A nanobody against a flavin reductase family protein

We start with a nanobody that rests all three of its CDR loops on a flavin reductase family protein from Pseudomonadota. None of these binders has been made or tested; structures and outcomes alike are computed.

The target: MSLDTRDFRRALGTFATGVTVVTSRGPGGEPLGVTANSFNSVSLDPPLVLFSLDRGAYSLKAFEAAGVFAINILSERQRHLSEGFARSRSDKWRNVAYEVWDTGAPILTDSLASFECLTHSTHDGGDHVIFVGRVQRLRYSEEGLPLLYFRGGYCALGQTE

The starting nanobody: QVQLVESGGGSVQPGESLRLSCQASGRSIIDDDMAWYRQAPGKQRELVARINFMDGTEYGDSAWGRFTISRDNTRNTVYLQMTSLNVEDTAVYYCNGIEFKGPGPSDVDDYWGRGTQVTVSS

The predicted pose of the binder on its target:
């Protein structure tokens, strides 16, 4: 007996999450980015985080080959970045401000936090690949409010309308 | 591959109503987010209304309070009921769908109809 996909997604949606853009660099040095709300912490020692990426994603092979990625936790003011990086469009990076640290992966300016990672391991996640990253460098803001995702929609902390 | 065909556009006078329909074919849209966008001459395409796979709705600033999005998954169709139309609503209206690759706002494939013209003039 298989689960109804709508019921599964509805149940998963009750777990409110932040939203991230996961970035890396392609083989030609080009910036890569995808929206994900599958981010989670894994370990303090060593410092590990994770996310998962769809096996059908155009950029999957580039993420695997890069061996590096950055997690950029979005603020409530950055919903447009979440929407831009969620879609398969050739112009994801138009008007996107970022800097580069040690790996070449874009570090989005004005994120609430960014974690620059070396890829520690990858794992089979069914129709996704789980990427575990070892954090090499980070930055976080003492201020700002997160972009949230709940029940299939974006929302803000402290006010839900 | 999903194909979207919009219908119901046309010319109306200010204050009148129109109902747009978007018929999907190729596969069921029950698990997709669906939306209406519009583009007036010389302007960027803008969101009018969105209905997610959980039937939650969101409206663009210009549509708030006047337009209603709905869907009938058994007919594989999305609707936009527009009321209190004004000349600023003149645009080509596009149906949009988003196929999800996972449970969240992750890497998605979107797909578009060809659009239907709505013209509001006195």
């Amino acid at each position: 007996m298989s689960l109804d996909t709508r019921d599964f997604r509805r149940a998963l949606g009750t777990f409110a999450t932040g939203v991230t853009v996961v970035t890396s660099r392609g083989p030609g040095g080009e910036p890569l980015g995808v929206t994900a709300n599958s981010f989670n912490s894994v370990s303090l020692d060593p410092p590990l985080v994770l996310f998962s990426l769809d096996r059908g994603a155009y950029s999957l092979k580039a993420f695997e080959a890069a061996g590096v990625f950055a997690i950029n936790i979005l603020s409530e003011r950055q919903r447009h970045l979440s929407e831009g990086f969620a879609r398969s469009r050739s112009d994801k990076w138009r008007n996107v401000a970022y800097e580069v640290w040690d790996t070449g992966a874009p570090i989005l300016t004005d994120s609430l936090a960014s974690f620059e990672c070396l890829t520690h391991s990858t794992h089979d996640g069914g129709d996704h690949v789980i990427f575990v990253g070892r954090v090499q460098r980070l930055r976080y803001s003492e201020e700002g409010l997160p972009l949230l995702y709940f029940r299939g929609g974006y929302c803000a902390l402290g006010q839900t309308e | 591959q999903v194909q979207l065909v919009e219908s119901g556009g046309g010319s109306v006078q200010p204050g009148e109503s129109l109902r747009l329909s978007c018929q999907a074919s190729g596969r069921s849209i029950i698990d997709d987010d669906m939306a209406w966008y519009r583009q007036a001459p010389g302007k960027q395409r803008e969101l009018v209304a969105r209905i997610n796979f959980m039937d939650g709705t969101e409206y663009g600033d210009s549509a708030w309070g006047r337009f209603t999005i709905s869907r009938d998954n058994t007919r594989n169709t999305v609707y936009l009921q527009m009321t209190s139309l004004n000349v600023e609503d003149t645009a080509v209206y596009y149906c949009n769908g988003i196929e999800f690759k996972g449970p969240g706002p992750s890497d998605v494939d979107d797909y578009w109809g060809r659009g239907t013209q709505v013209t509001v003039s006195s």

Numbering runs sequentially along each chain, without an antibody scheme. CDR1 meets the target's Arg6 and Arg9. CDR2 spans the target from Arg9 and Arg10, past Gly152, to Arg79, while CDR3 stretches from the target's Leu12, past Tyr149, to Arg87. Each variant builds on the best design so far, the current lead.

For the Met54Asp variant, the predicted strength of binding shrinks sharply. In CDR2, methionine lies against the target's Arg10 and Arg151; with aspartate, the nanobody cannot be placed reliably. Those arginines may suit a long nonpolar neighbor better than a short acid.

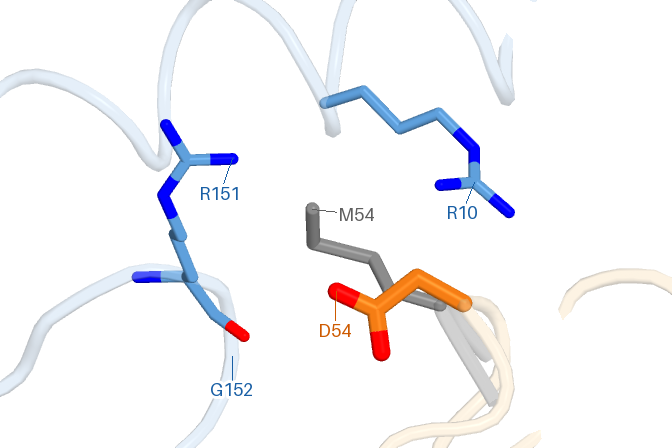
Met54Asp, overlaid on the earlier pose near target Arg10 and Arg151, with the old side chain gray, the new one orange and target residues blue. Dashes in these pictures mark polar contacts in a single prediction; the text counts only contacts that most of the models share.

Ile30Glu with Pro105Glu is predicted to be binding-neutral, so the lead stays. Position 30 trades packing on the target's Arg6 for a backbone hydrogen bond, while Glu105 only brushes the target's Thr35 and Asn37, where proline sat snugly. Contacts gained and lost elsewhere may balance out.

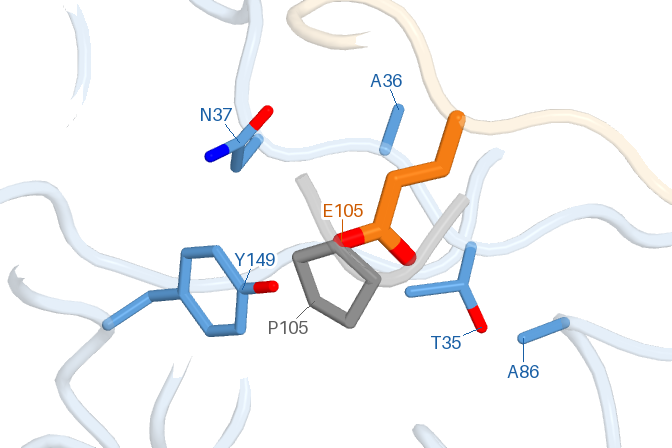
Pro105Glu near target Thr35, Asn37 and Tyr149, with the old binder overlaid on the new pose.

Now take Phe53Gln with Asp110Asn: this greatly weakens predicted affinity. In the lead, Phe53 leans on the target's Arg9 and Asp110 forms a salt bridge with its Arg87. The variant has no dependable pose, and losing either the ring or the charge could be responsible.

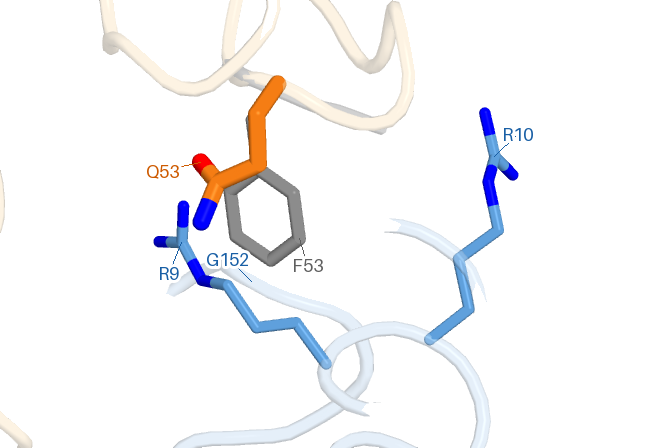
Phe53Gln, overlaid on the earlier pose near target Arg9, Arg10 and Gly152.

The variant carrying Arg50Ala and Asn52Leu is expected to bind less tightly than the current lead. The changes remove the groups that form a salt bridge to the target's Glu83 and a hydrogen bond to its Gly152 backbone. The new placement is uncertain, and we cannot separate their effects.

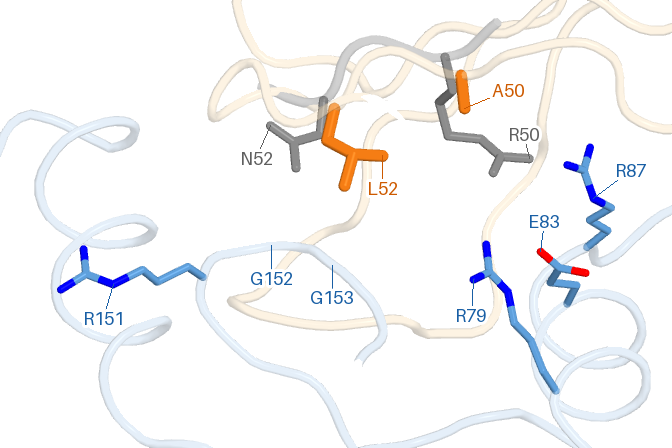
Arg50Ala and Asn52Leu with target Arg79, Glu83 and Gly152.

Once Asp110Glu is made, the modelled interaction is strengthened. This CDR3 acid keeps its salt bridge to the target's Arg87 and now packs against it too, while the binder's Phe53 gains contact with target Gly152. The extra methylene plausibly lets the charge pair settle more comfortably. This becomes the current lead.

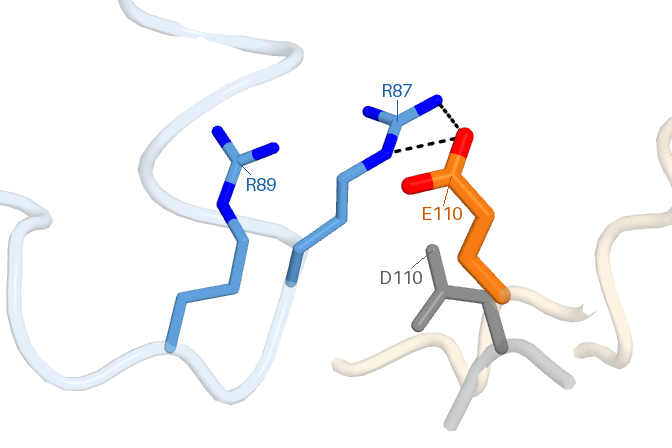
Asp110Glu with target Arg87 and Arg89.

For the variant with Glu58Arg and Gly102Asn, computed binding strength falls steeply. Asn102 gains a hydrogen bond and packing with the target's His128, but position 58 now puts a positive charge beside target Arg79, its former salt-bridge partner. Repulsion is a likely cause, though neither change is isolated.

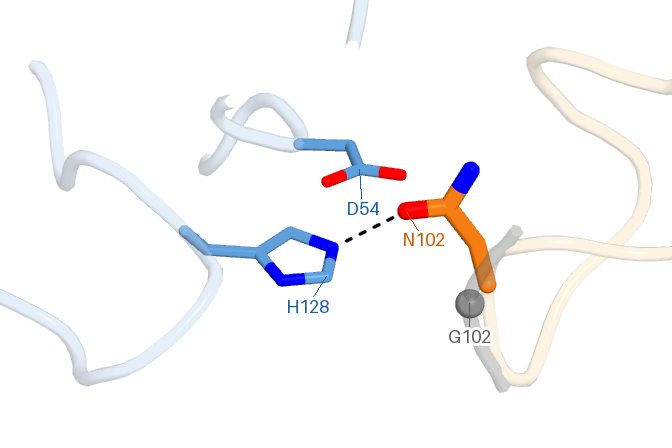
Gly102Asn with target Asp54 and His128.

Asn52Tyr with Met54Trp is a large predicted loss for binding. Bulky rings replace the side chains that bond to the target's Gly152 and nestle against its Arg10 and Arg151. Crowding is plausible, but there is no trustworthy pose to confirm it.

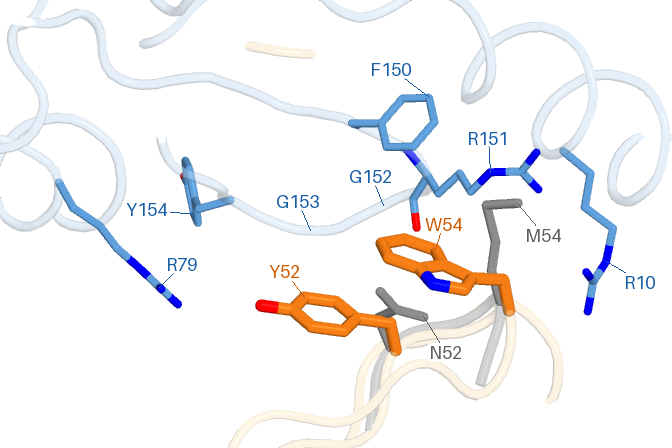
Asn52Tyr and Met54Trp, overlaid on the earlier pose near target Arg10, Arg151 and Gly152.

Consider Gly104Thr: it weakens predicted affinity. Glycine only grazes the target's Asn37 and Tyr149, whereas threonine packs against Asn37. The contacts do not explain the loss; perhaps CDR3 needs glycine's backbone freedom here.

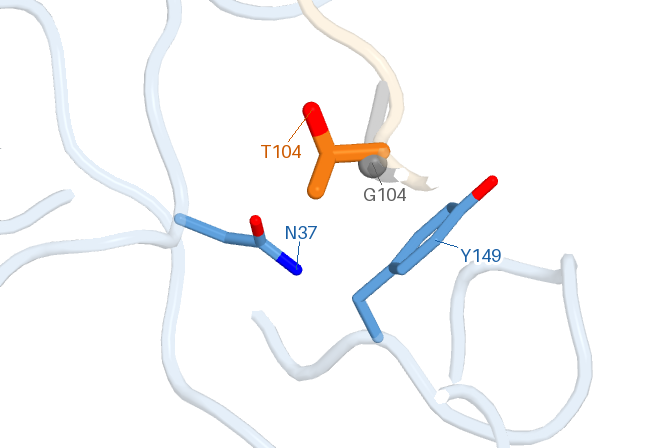
Gly104Thr with target Asn37 and Tyr149.

The Phe53Leu variant is modelled to bind less tightly than the current lead. Phenylalanine rests on the target's Arg9 and Gly152, which leucine scarcely reaches, and backbone hydrogen bonds to target Arg6 and Arg9 disappear. A broad, flat ring seems to offer more than hydrophobicity alone.

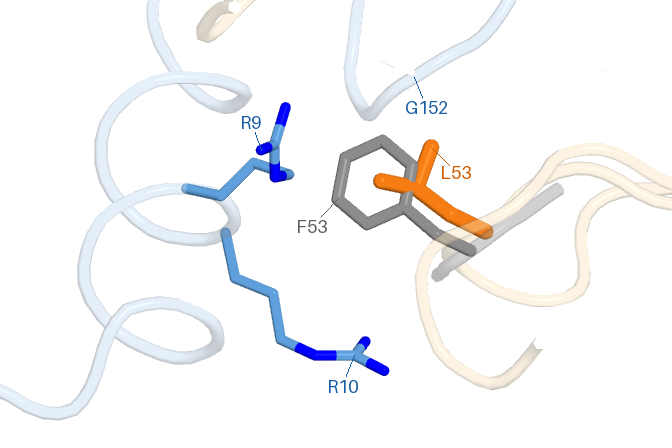
Phe53Leu with target Arg9, Arg10 and Gly152.

Once Asn52Arg and Asp107Glu are made, the predicted interaction is roughly preserved, and the lead stands. Position 52 loses its hydrogen bond to target Gly152, and position 107 its backbone bond to target Ala86. New packing by the binder's Pro105 on target Val19 and Tyr154 may compensate.

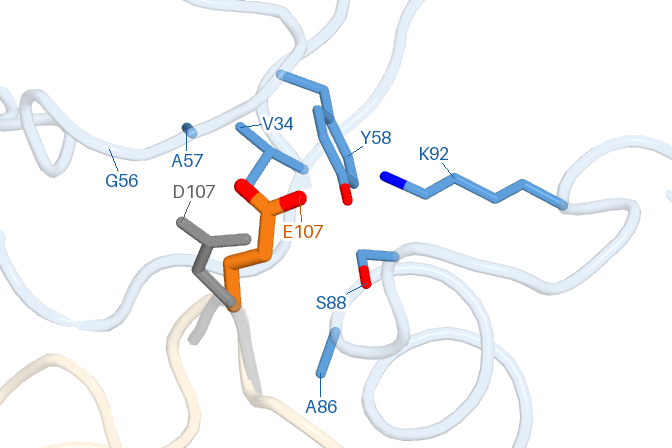
Asp107Glu with target Gly56, Ala57 and Ala86.

For the Gly102Lys variant, expected binding strength shrinks. Where glycine made little contact, lysine hydrogen-bonds to the target's Ser38 and Ser52 and lies against its His128. However, the binder's Asp107 lets go of target Ala57 and Ala86, suggesting that fitting lysine in disturbs the rest of CDR3.

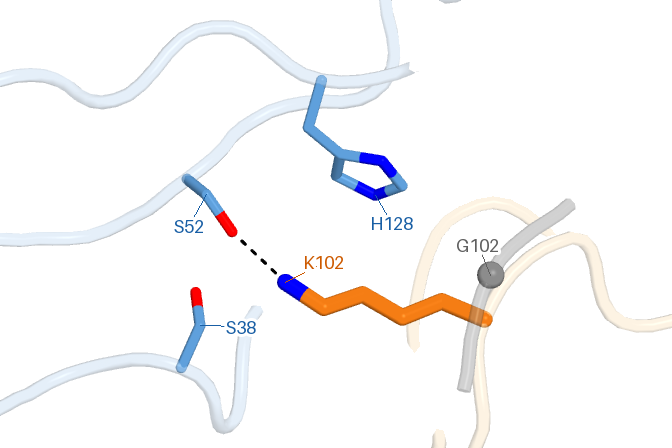
Gly102Lys with target Ser38, Ser52 and His128.

Asp33Ser with Gly104Leu is a heavy loss for computed binding. Position 33 gives up a faint touch on target Gly152, Leu104 merely skims target Asn37, and the binder's Arg50 loses its bridge to target Glu83. These contacts explain little, although the result again fits a preference for glycine at 104.

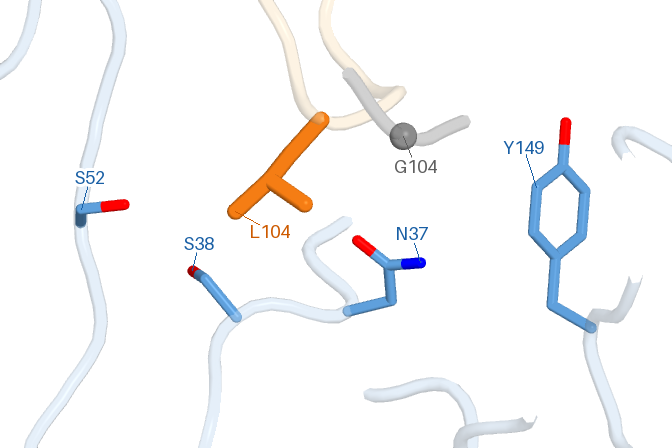
Gly104Leu with target Asn37 and Tyr149.

As for Arg50Asn, it leaves predicted affinity about as it is, and we do not carry it forward. Arginine pairs with the target's Glu83 but also sits near its positive Arg79; asparagine makes no lasting contact. Losing an attraction and a repulsion together may cancel out.

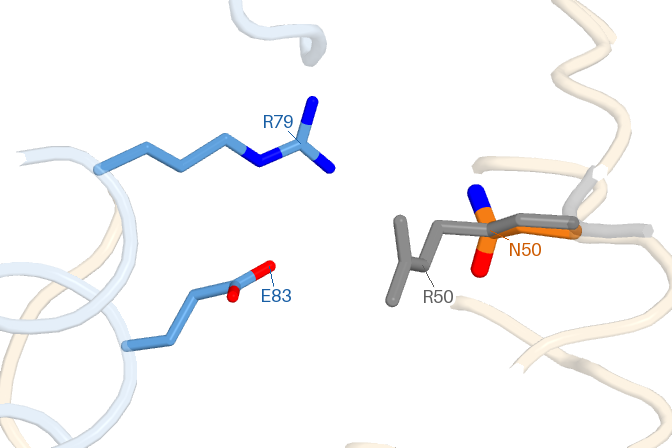
Arg50Asn with target Arg79 and Glu83.

The Phe53Asp variant is predicted to bind far less tightly than the current lead. The ring that covered the target's Arg9 and Gly152 is gone, and no convincing placement emerges. Even beside arginines, negative charge apparently cannot replace that packing.

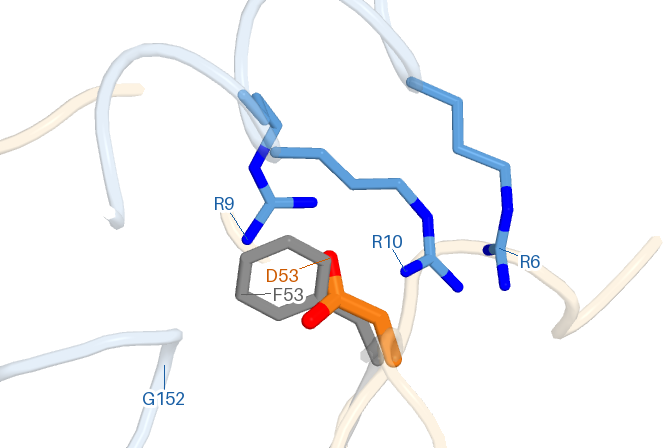
Phe53Asp, overlaid on the earlier pose near target Arg6, Arg9, Arg10 and Gly152.

Once Asp107Arg is made, the computed interaction is strengthened. Aspartate sat near a like charge, the target's Asp54. Arginine forms a salt bridge with that residue and packs along target Gly56 and Ala57, although the backbone bond to target Ala86 goes. Turning repulsion into attraction probably explains the gain, and this becomes the current lead.

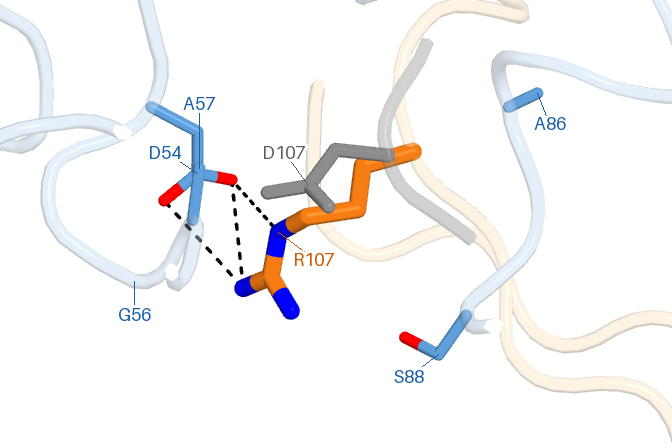
Asp107Arg with target Asp54, Gly56 and Ala57.

For the variant with Phe100Leu and Pro103Phe, predicted binding strength grows. Phe103 keeps proline's contact with the target's Leu12 and also reaches its His128. Position 100 exchanges packing on target Arg9 for a backbone hydrogen bond, and the binder's Gly102 bonds there too. The new ring may fill the space better, but the credit belongs to the pair, and both changes enter the lead.

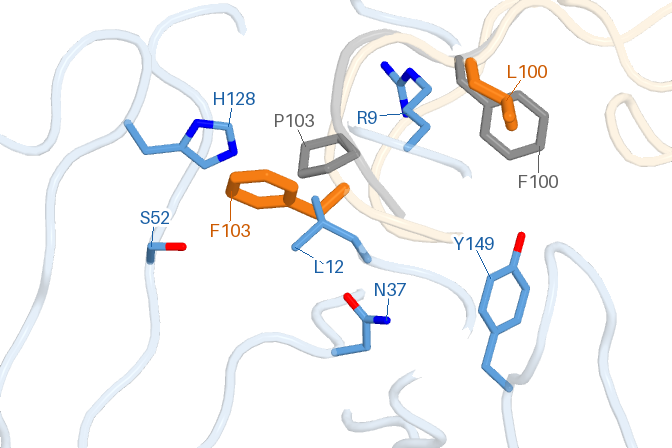
Phe100Leu and Pro103Phe with target Arg9, Leu12 and His128.

Pro105Met with Ser106Ile is a major loss for modelled binding. Methionine adds the target's Thr35 and Ala36 but leaves its Tyr154, and isoleucine finds target Val34 where serine hardly engaged. Meanwhile, the binder's Leu100 loses its bond to target Arg9, and Arg107 its packing on target Asp54. The pair may reshape CDR3 at the expense of existing contacts.

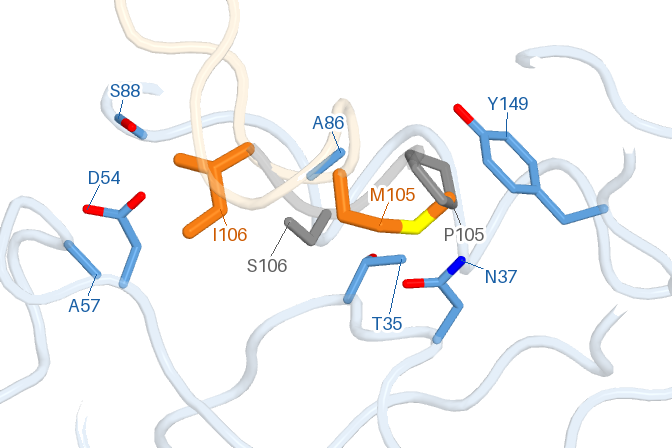
Pro105Met and Ser106Ile with target Thr35, Asn37, Asp54 and Tyr149.

The best design overall therefore carries Phe100Leu, Pro103Phe, Asp107Arg and Asp110Glu, all in CDR3. It is predicted to bind far better than the start, with moderate confidence in the modelled interface.

Its sequence: QVQLVESGGGSVQPGESLRLSCQASGRSIIDDDMAWYRQAPGKQRELVARINFMDGTEYGDSAWGRFTISRDNTRNTVYLQMTSLNVEDTAVYYCNGIELKGFGPSRVDEYWGRGTQVTVSS

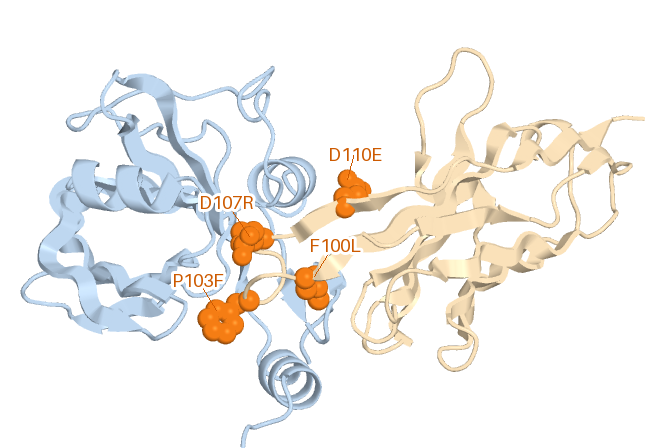
The whole final complex, with the target pale blue, the binder pale orange and side chains that differ from the start as orange spheres.

So what does this target want? The predictions favor charges matched to particular partners: glutamate at binder position 110 for the target's Arg87, arginine at 107 for its Asp54, and probably glutamate at 58 for its Arg79. Around the target's Arg9, Arg10 and Arg151, they favor packing from the binder's Phe53 and Met54, and strongly disfavor aspartate at either position. Binder position 50 appears less demanding.

Within CDR3, they favor Leu100 together with an aromatic Phe103, the ring lying against the target's Leu12 and His128, and glycines at 102 and 104. Proline is a reasonable choice at 105, though it is only ever changed alongside another residue. They argue against adding bulk at those glycines, or at 52 and 54 together. A side chain that gains contacts of its own can still leave the loop as a whole with a poorer predicted grip.